# Shaping a minibinder for a MarR regulator

How can a small helical protein cover an exposed nonpolar patch while also satisfying the polar and charged groups around it? That is the problem at this mostly helical site on a DNA-binding MarR family transcriptional regulator from Actinomycetes.

Target sequence: MTDTPEDALVDALVQTSFVVTGVLTRVAAERDLSLTQLRMLGVLRDRRPRMAQLAALLGLDKSTVSGLIERAERRGLVRRVPSADDARAVEVEATADGLALARDGAEQVGRALQPLLSTVDGTGRAALTRELERMLSAH

Starting 84-residue minibinder: MSRARRRRRRRRLVRLQDKFLRALDETGDVDDAIDALEDDDDPEFVRSLRRFMRRARRRGLSKREQVIAASDFFQRAFLRELRR

The two are predicted to dock like this:
């Protein structure tokens, strides 16, 4: 069964996602990170989730997240900390080194995406941004 | 080549990339990740990727460089389908 013609937007989103994923994978690999580790550091820039919450945010099961965190911890990029609300609960936060790596990665992603973004003029980019933010807020 | 055929090809590449990256995340090794694609719908693409990566490894690419090369291989194939 083929896509309906009415789903052209869905196709565009999926195809854009493929290109963006390639950029993220390359940027991560250049920094000795997996794509999933880069995504985790991105989440941790402004959050300190519990382990289960982090697994849900990344779309991963518990054992995969535990291994991810263990590897990142060994590298000094993240640490497990007791929750402020419940000292028996464990949260995950990025270290200063993890945050610096996340910022560097984000900057390089922005640069690498410029060729894609430059095909859309400033008015078009602003409109696109508004609609994408609306979509993400409403899900 | 018809527009519909190119779209189906691009959709297959999206599925292959997704499977490859999941396997890479689980194993940490490009060869193991390629092996995970062995039973996929697009055996010609998988054989081409495997051949490409064998040549790359004979040149002495590090593990980091192998990931980049494989990712680039996916991206070049996708862009070819998009531009046609």
């Amino acid at each position: 069964m083929t896509d309906t013609p009415e789903d052209a937007l869905v196709d565009a989103l999926v195809q854009t996602s493929f290109v963006v994923t390639g950029v993220l994978t390359r940027v991560a690999a250049e920094r000795d990170l997996s794509l999933t580790q880069l995504r985790m550091l991105g989440v941790l820039r402004d959050r300190r989730p519990r382990m289960a919450q982090l697994a849900a945010l990344l779309g991963l099961d518990k054992s995969t997240v535990s291994g991810l965190i263990e590897r990142a911890e060994r590298r000094g990029l993240v640490r497990r900390v007791p929750s402020a609300d419940d000292a028996r609960a464990v949260e995950v936060e990025a270290t200063a080194d993890g945050l610096a790596l996340a910022r560097d990665g984000a900057e390089q992603v922005g640069r690498a995406l410029q060729p894609l973004l430059s095909t859309v003029d400033g008015t078009g980019r602003a409109a696109l941004t508004r609609e994408l933010e609306r979509m993400l807020s409403a899900h | 080549m018809s527009r519909a055929r190119r779209r189906r090809r691009r959709r297959r590449l999206v599925r292959l990339q997704d499977k490859f990256l999941r396997a890479l995340d689980e194993t940490g090794d490009v060869d193991d990740a390629i092996d995970a694609l062995e039973d996929d719908d697009d055996p010609e693409f998988v054989r081409s990727l495997r051949r490409f990566m064998r040549r790359a490894r004979r040149r002495g690419l590090s593990k980091r460089e192998q990931v980049i090369a494989a990712s680039d291989f996916f991206q070049r194939a996708f862009l070819r389908e998009l531009r046609r």

The binder meets the target through its helices 1 and 4. All structures, and all verdicts on whether binding improves, declines or holds, are computed rather than measured. Each design is compared with its parent, the best design so far. Target residues are labelled as such, and all others belong to the binder.

## 1. R7K/Q17K/S71Q

Q: R7 forms salt bridges with target D3 and D11, Q17 rests against target F18 and T21, and S71 grazes target G22 and T25. What does R7K/Q17K/S71Q do?

A: The design is expected to be a much weaker binder. No reliable bound arrangement emerges, so contacts cannot explain the loss.

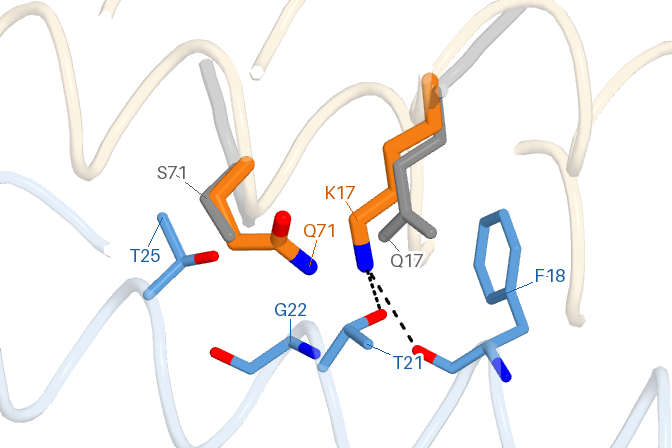
Q17K and S71Q near target F18, T21, G22 and T25, with old side chains gray, new ones orange and target residues blue. Throughout, dashed lines are the polar contacts of just the one model drawn; the text counts only contacts that most of the models share.

## 2. L13W/Q17M

Q: In helix 1, L13 touches target F18, and Q17 touches target F18 and T21. How does L13W/Q17M fare?

A: It is computed to be unfavorable. M17 keeps target F18, but W13 finds no lasting partner. F74 and Q75 also lose packing, suggesting that the disturbance spreads to helix 4.

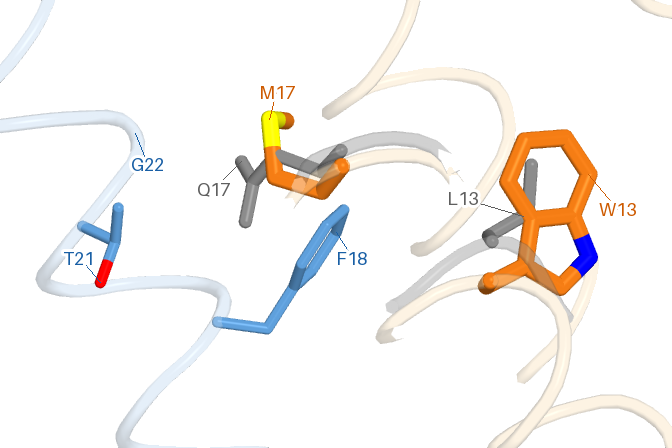
Q17M and L13W beside target F18, T21 and G22.

## 3. S71N/F74D/F78W

Q: In helix 4, S71 skims target G22 and T25, F74 meets target F18, and F78 covers target Q15, F18 and V19. What follows from S71N/F74D/F78W?

A: A weaker binder is expected, with no dependable placement on the target. Charge or extra bulk at the nonpolar patch may be responsible.

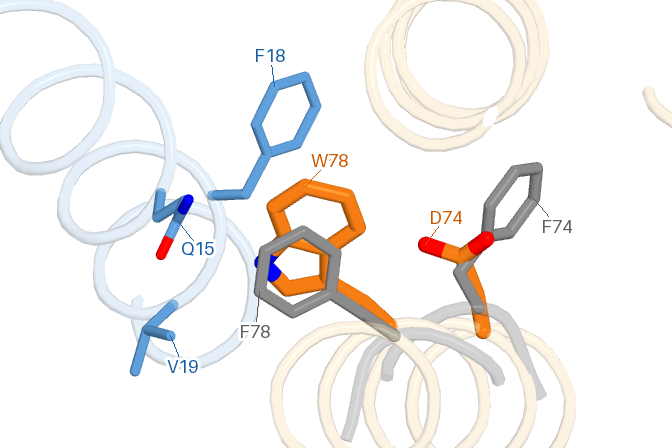
F78W and F74D beside target Q15, F18 and V19.

## 4. D18P

Q: D18, in helix 1, has no persistent target contact. Does D18P matter?

A: It is computed to be favorable and is carried forward. P18 has no steady partner either, although I68 gains contact with target E30. Proline usually strains helices, and the contacts do not clearly explain the benefit.

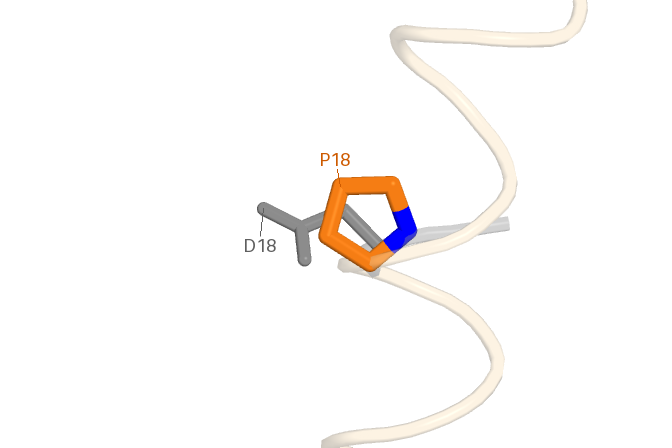
D18P, with no target residue close enough to show.

## 5. V14Y

Q: Binder V14, in helix 1, sits against target V14 and F18. What does V14Y bring?

A: The design is expected to be a weaker binder. Y14 additionally reaches target Q15, R10 loses its hydrogen bond there, and R7 gains a salt bridge to target D11. The ring may crowd a space suited to valine.

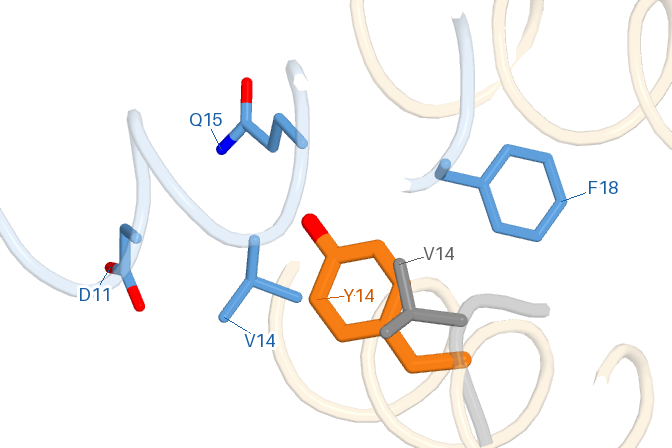
V14Y among target D11, V14, Q15 and F18.

## 6. R10A/R11N/L13W

Q: Along helix 1, R10 hydrogen-bonds to target Q15, R11 pairs with target D11, and L13 touches target F18. What happens with R10A/R11N/L13W?

A: The combination is computed to be strongly unfavorable, and no convincing complex forms. Losing a charge pair while enlarging residue 13 is a plausible cause.

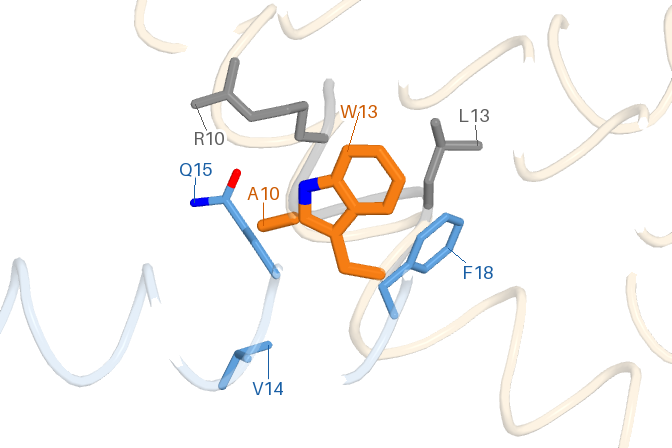
L13W and R10A overlaid on the parent's pose, near target V14, Q15 and F18.

## 7. R10A/R64V/F78R

Q: R10 contacts target Q15, R64 in helix 4 pairs with target D32, and F78 covers target Q15, F18 and V19. How does R10A/R64V/F78R compare?

A: A much weaker binder is expected, and its placement is uncertain. Arginine probably suits the nonpolar patch poorly, though its effect is not isolated.

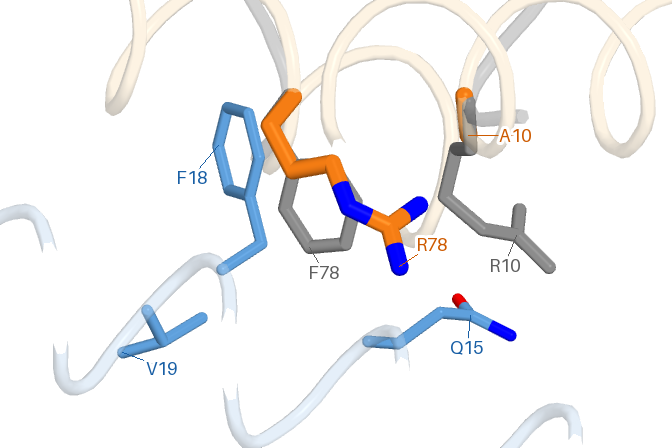
F78R and R10A overlaid on the parent's pose, near target Q15, F18 and V19.

## 8. R10N/Q75L

Q: R10 hydrogen-bonds to target Q15. Q75 bonds to the backbone of target F18 and lies against target F18 and G22. What is the effect of R10N/Q75L?

A: The pair is computed to be strongly unfavorable. N10 disengages and L75 touches target F18 and V19, while R7 gains a salt bridge to target D11. Either the lost contact at position 10 or leucine's branched shape could be costly.

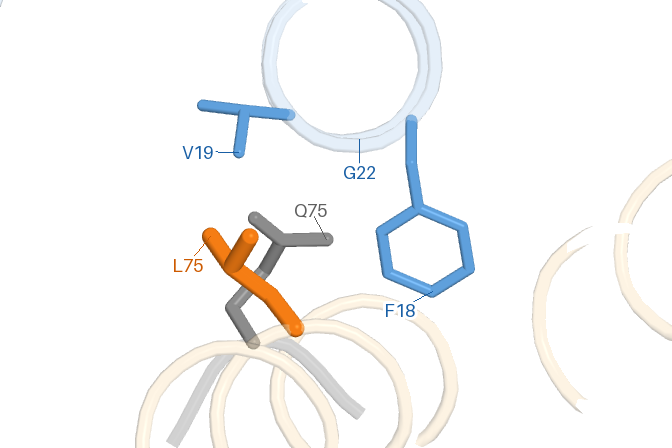
Q75L beside target F18, V19 and G22.

## 9. D25E/Q75M

Q: D25, in helix 1, hydrogen-bonds to target S34, while Q75 contacts target F18 and G22. What about D25E/Q75M?

A: This design is expected to be a stronger binder and becomes the parent. E25 hydrogen-bonds to target S34 and T36 and forms a salt bridge with target R71. M75 lacks the backbone bond but lies against target V19 and G22, and R64 gains contact with target A29. Glutamate's reach and methionine's flexibility may each help.

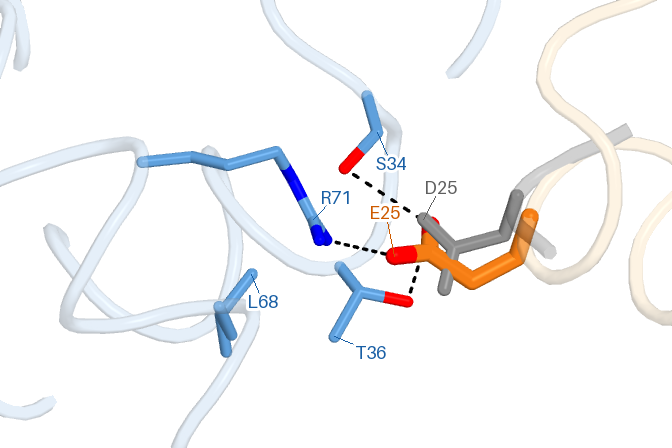
D25E near target S34, T36, L68 and R71.

## 10. Q17W

Q: Q17 touches target F18 and T21 and hydrogen-bonds to the former's backbone. How does Q17W fare?

A: It is computed to be strongly unfavorable. W17 meets target F18 and T25 and bonds to target T21, but R10, L13 and R64 lose packing against target Q15, F18 and A29, respectively. The bulky ring seems to displace the binder.

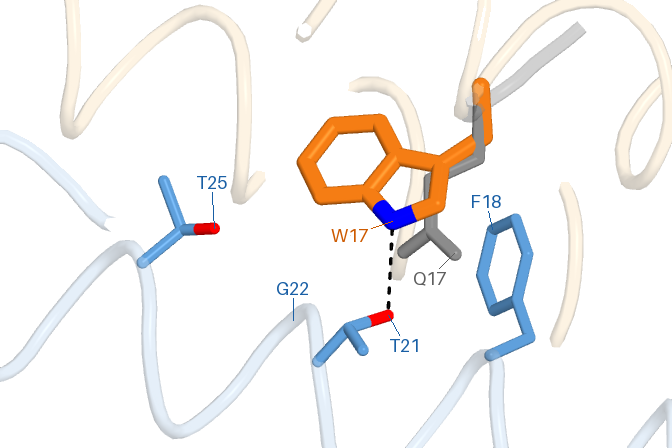
Q17W beside target F18, T21, G22 and T25.

## 11. R12E/E38R/S71N

Q: R12 in helix 1 and E38 in a loop lack steady target contacts, while S71 hydrogen-bonds to the backbone of target G22. What does R12E/E38R/S71N do?

A: A stronger binder is expected, and all three substitutions are kept. N71 preserves the bond and nestles against target G22 and T25, while M75 gains target F18. Asparagine may fill the space better, although it also appears in the unfavorable design 3, and the charge swaps could contribute.

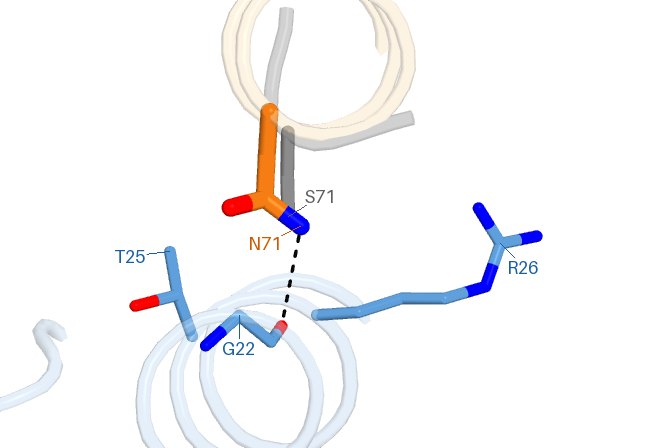
S71N near target G22, T25 and R26.

## 12. R22D/D39G/L79K

Q: R22 in helix 1, D39 in a loop and L79 in helix 4 have no lasting target contacts. Does R22D/D39G/L79K change anything?

A: It is computed to be strongly unfavorable. The new residues remain unengaged, yet L13 loses target F18, and Q17 loses its backbone bond and its contact with target T21. The binder's own structure may have shifted.

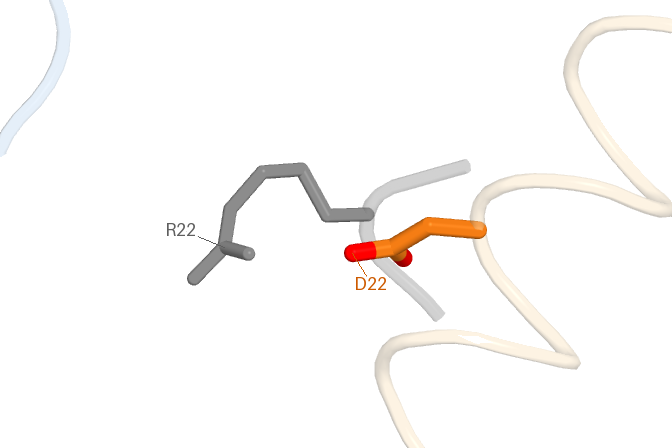
R22D, with no target residue within drawing range.

## 13. R10V/R64F/N71S

Q: R10 engages target Q15, R64 lies along target A29 and E30, and N71 meets target G22 and T25. What follows from R10V/R64F/N71S?

A: The design is expected to be a much weaker binder. Without a trustworthy model of the complex, the cause stays unresolved.

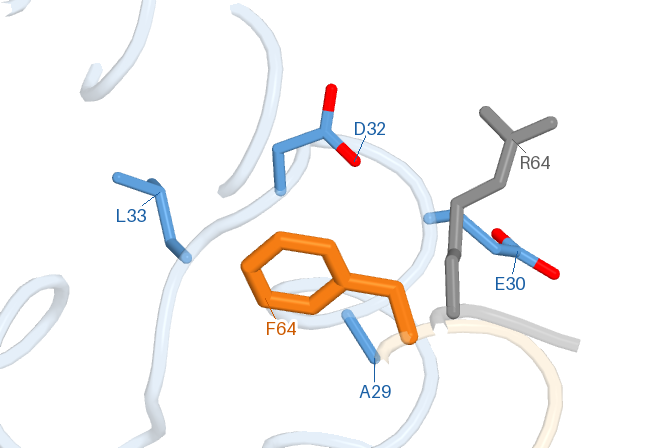
R64F near target A29, E30, D32 and L33.

## 14. M53I/F74Q

Q: M53, in helix 3, has no steady target partner, while F74 leans on target F18. How does M53I/F74Q compare?

A: The pair is computed to be roughly neutral, and the parent stays. Q74 only brushes target F18, suggesting that an aromatic ring at position 74 is dispensable.

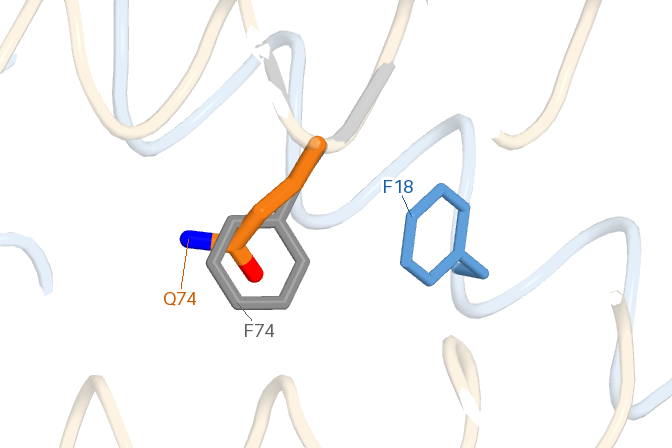
F74Q beside target F18.

## 15. V14F

Q: Binder V14 contacts target V14 and F18. What happens with V14F?

A: A weaker binder is expected. F14 adds contact with target Q15 as R10 loses its packing there. Since tyrosine fares similarly, ring size is a likelier problem than the hydroxyl group.

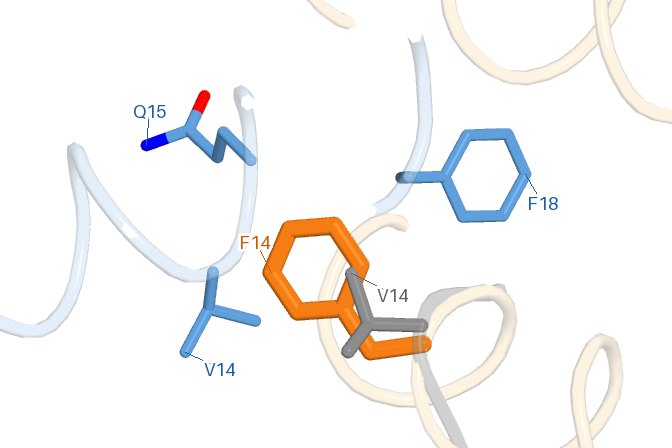
V14F among target V14, Q15 and F18.

## 16. R10I/P18Q

Q: R10 both touches and hydrogen-bonds to target Q15, whereas P18 has no persistent partner. What is the effect of R10I/P18Q?

A: Binding is expected to be about unchanged, and neither substitution is kept. I10 still touches target Q15, and Q18 stays unengaged. R7 and L21 gain contact with target D11 and T25, respectively, while M75 loses target G22. These shifts may cancel.

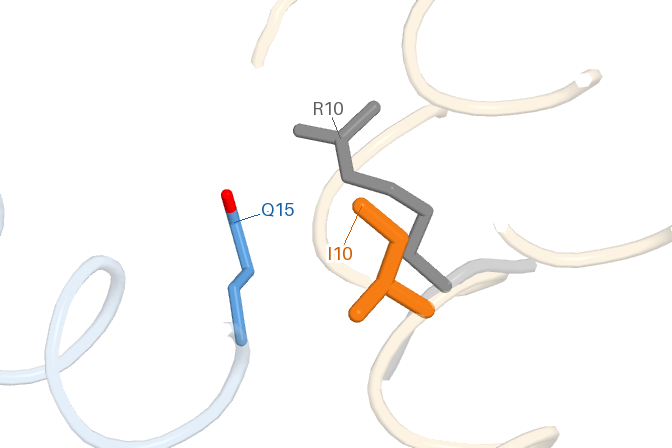
R10I beside target Q15.

## 17. R64W/I68Y

Q: In helix 4, R64 and I68 both rest on target A29 and E30. What does R64W/I68Y bring?

A: It is computed to be strongly unfavorable, with no reliable bound arrangement. Two large rings may not fit against this stretch of helix.

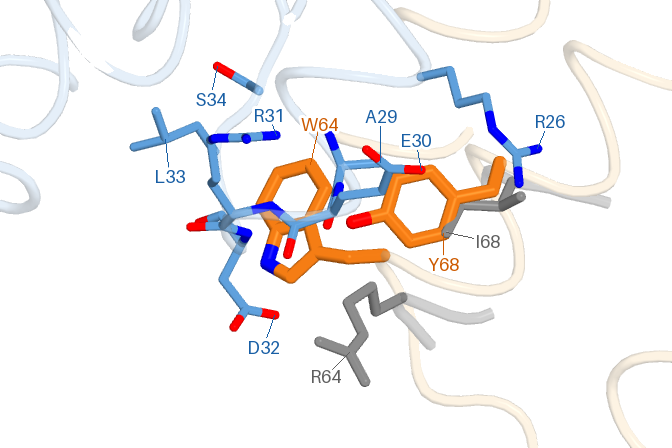
I68Y and R64W overlaid on the parent's pose, near target residues including R26, A29, E30 and D32.

## 18. R10I

Q: R10 lies against target Q15 and hydrogen-bonds to it. How does R10I fare alone?

A: It is computed to be about neutral, so the parent stands. I10 retains the packing without the bond, suggesting that the bond adds little.

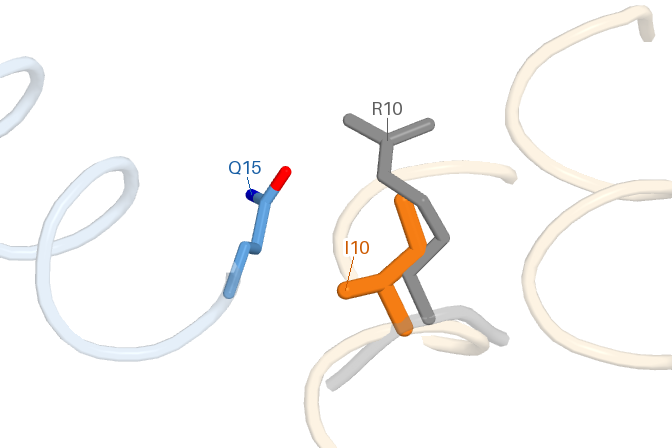
R10I next to target Q15.

## What this target wants

Design 11 is the best overall. It carries R12E/D18P/D25E/E38R/S71N/Q75M, has a confidently modelled interface, and is expected to be a much stronger binder than the start.

Final sequence: MSRARRRRRRRELVRLQPKFLRALEETGDVDDAIDALRDDDDPEFVRSLRRFMRRARRRGLSKREQVIAANDFFMRAFLRELRR

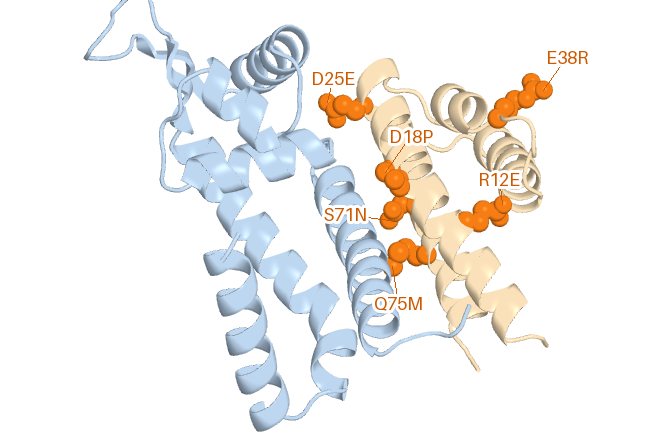
The final complex, with the target pale blue, the binder pale orange and side chains that differ from the start as orange spheres.

The predictions favor surrounding target F18 with L13, V14, Q17, M75 and F78, a mostly nonpolar group in which glutamine also bonds to the target backbone. Single substitutions give the clearest guidance: compact valine is preferred to aromatic rings at position 14, and glutamine to tryptophan at 17. F74 appears replaceable, and position 10 accepts arginine or isoleucine, both of which touch target Q15.

Around this center, the favored design uses E25 to reach target S34, T36 and R71, and N71 to fit against target G22 and T25. Like M75, these arrive with other substitutions, so their individual value is inferred. R7, R11 and D72 supply opposite charges to target D3, D11 and R26, respectively, while R64, V67 and I68 cover target A29.

The predictions argue against large rings at 14 and 17. Less directly, they also disfavor tryptophan at 13, paired aromatics at 64 and 68, and charges beside target F18. Positions away from the interface also need care, since substitutions there can move predicted binding in either direction.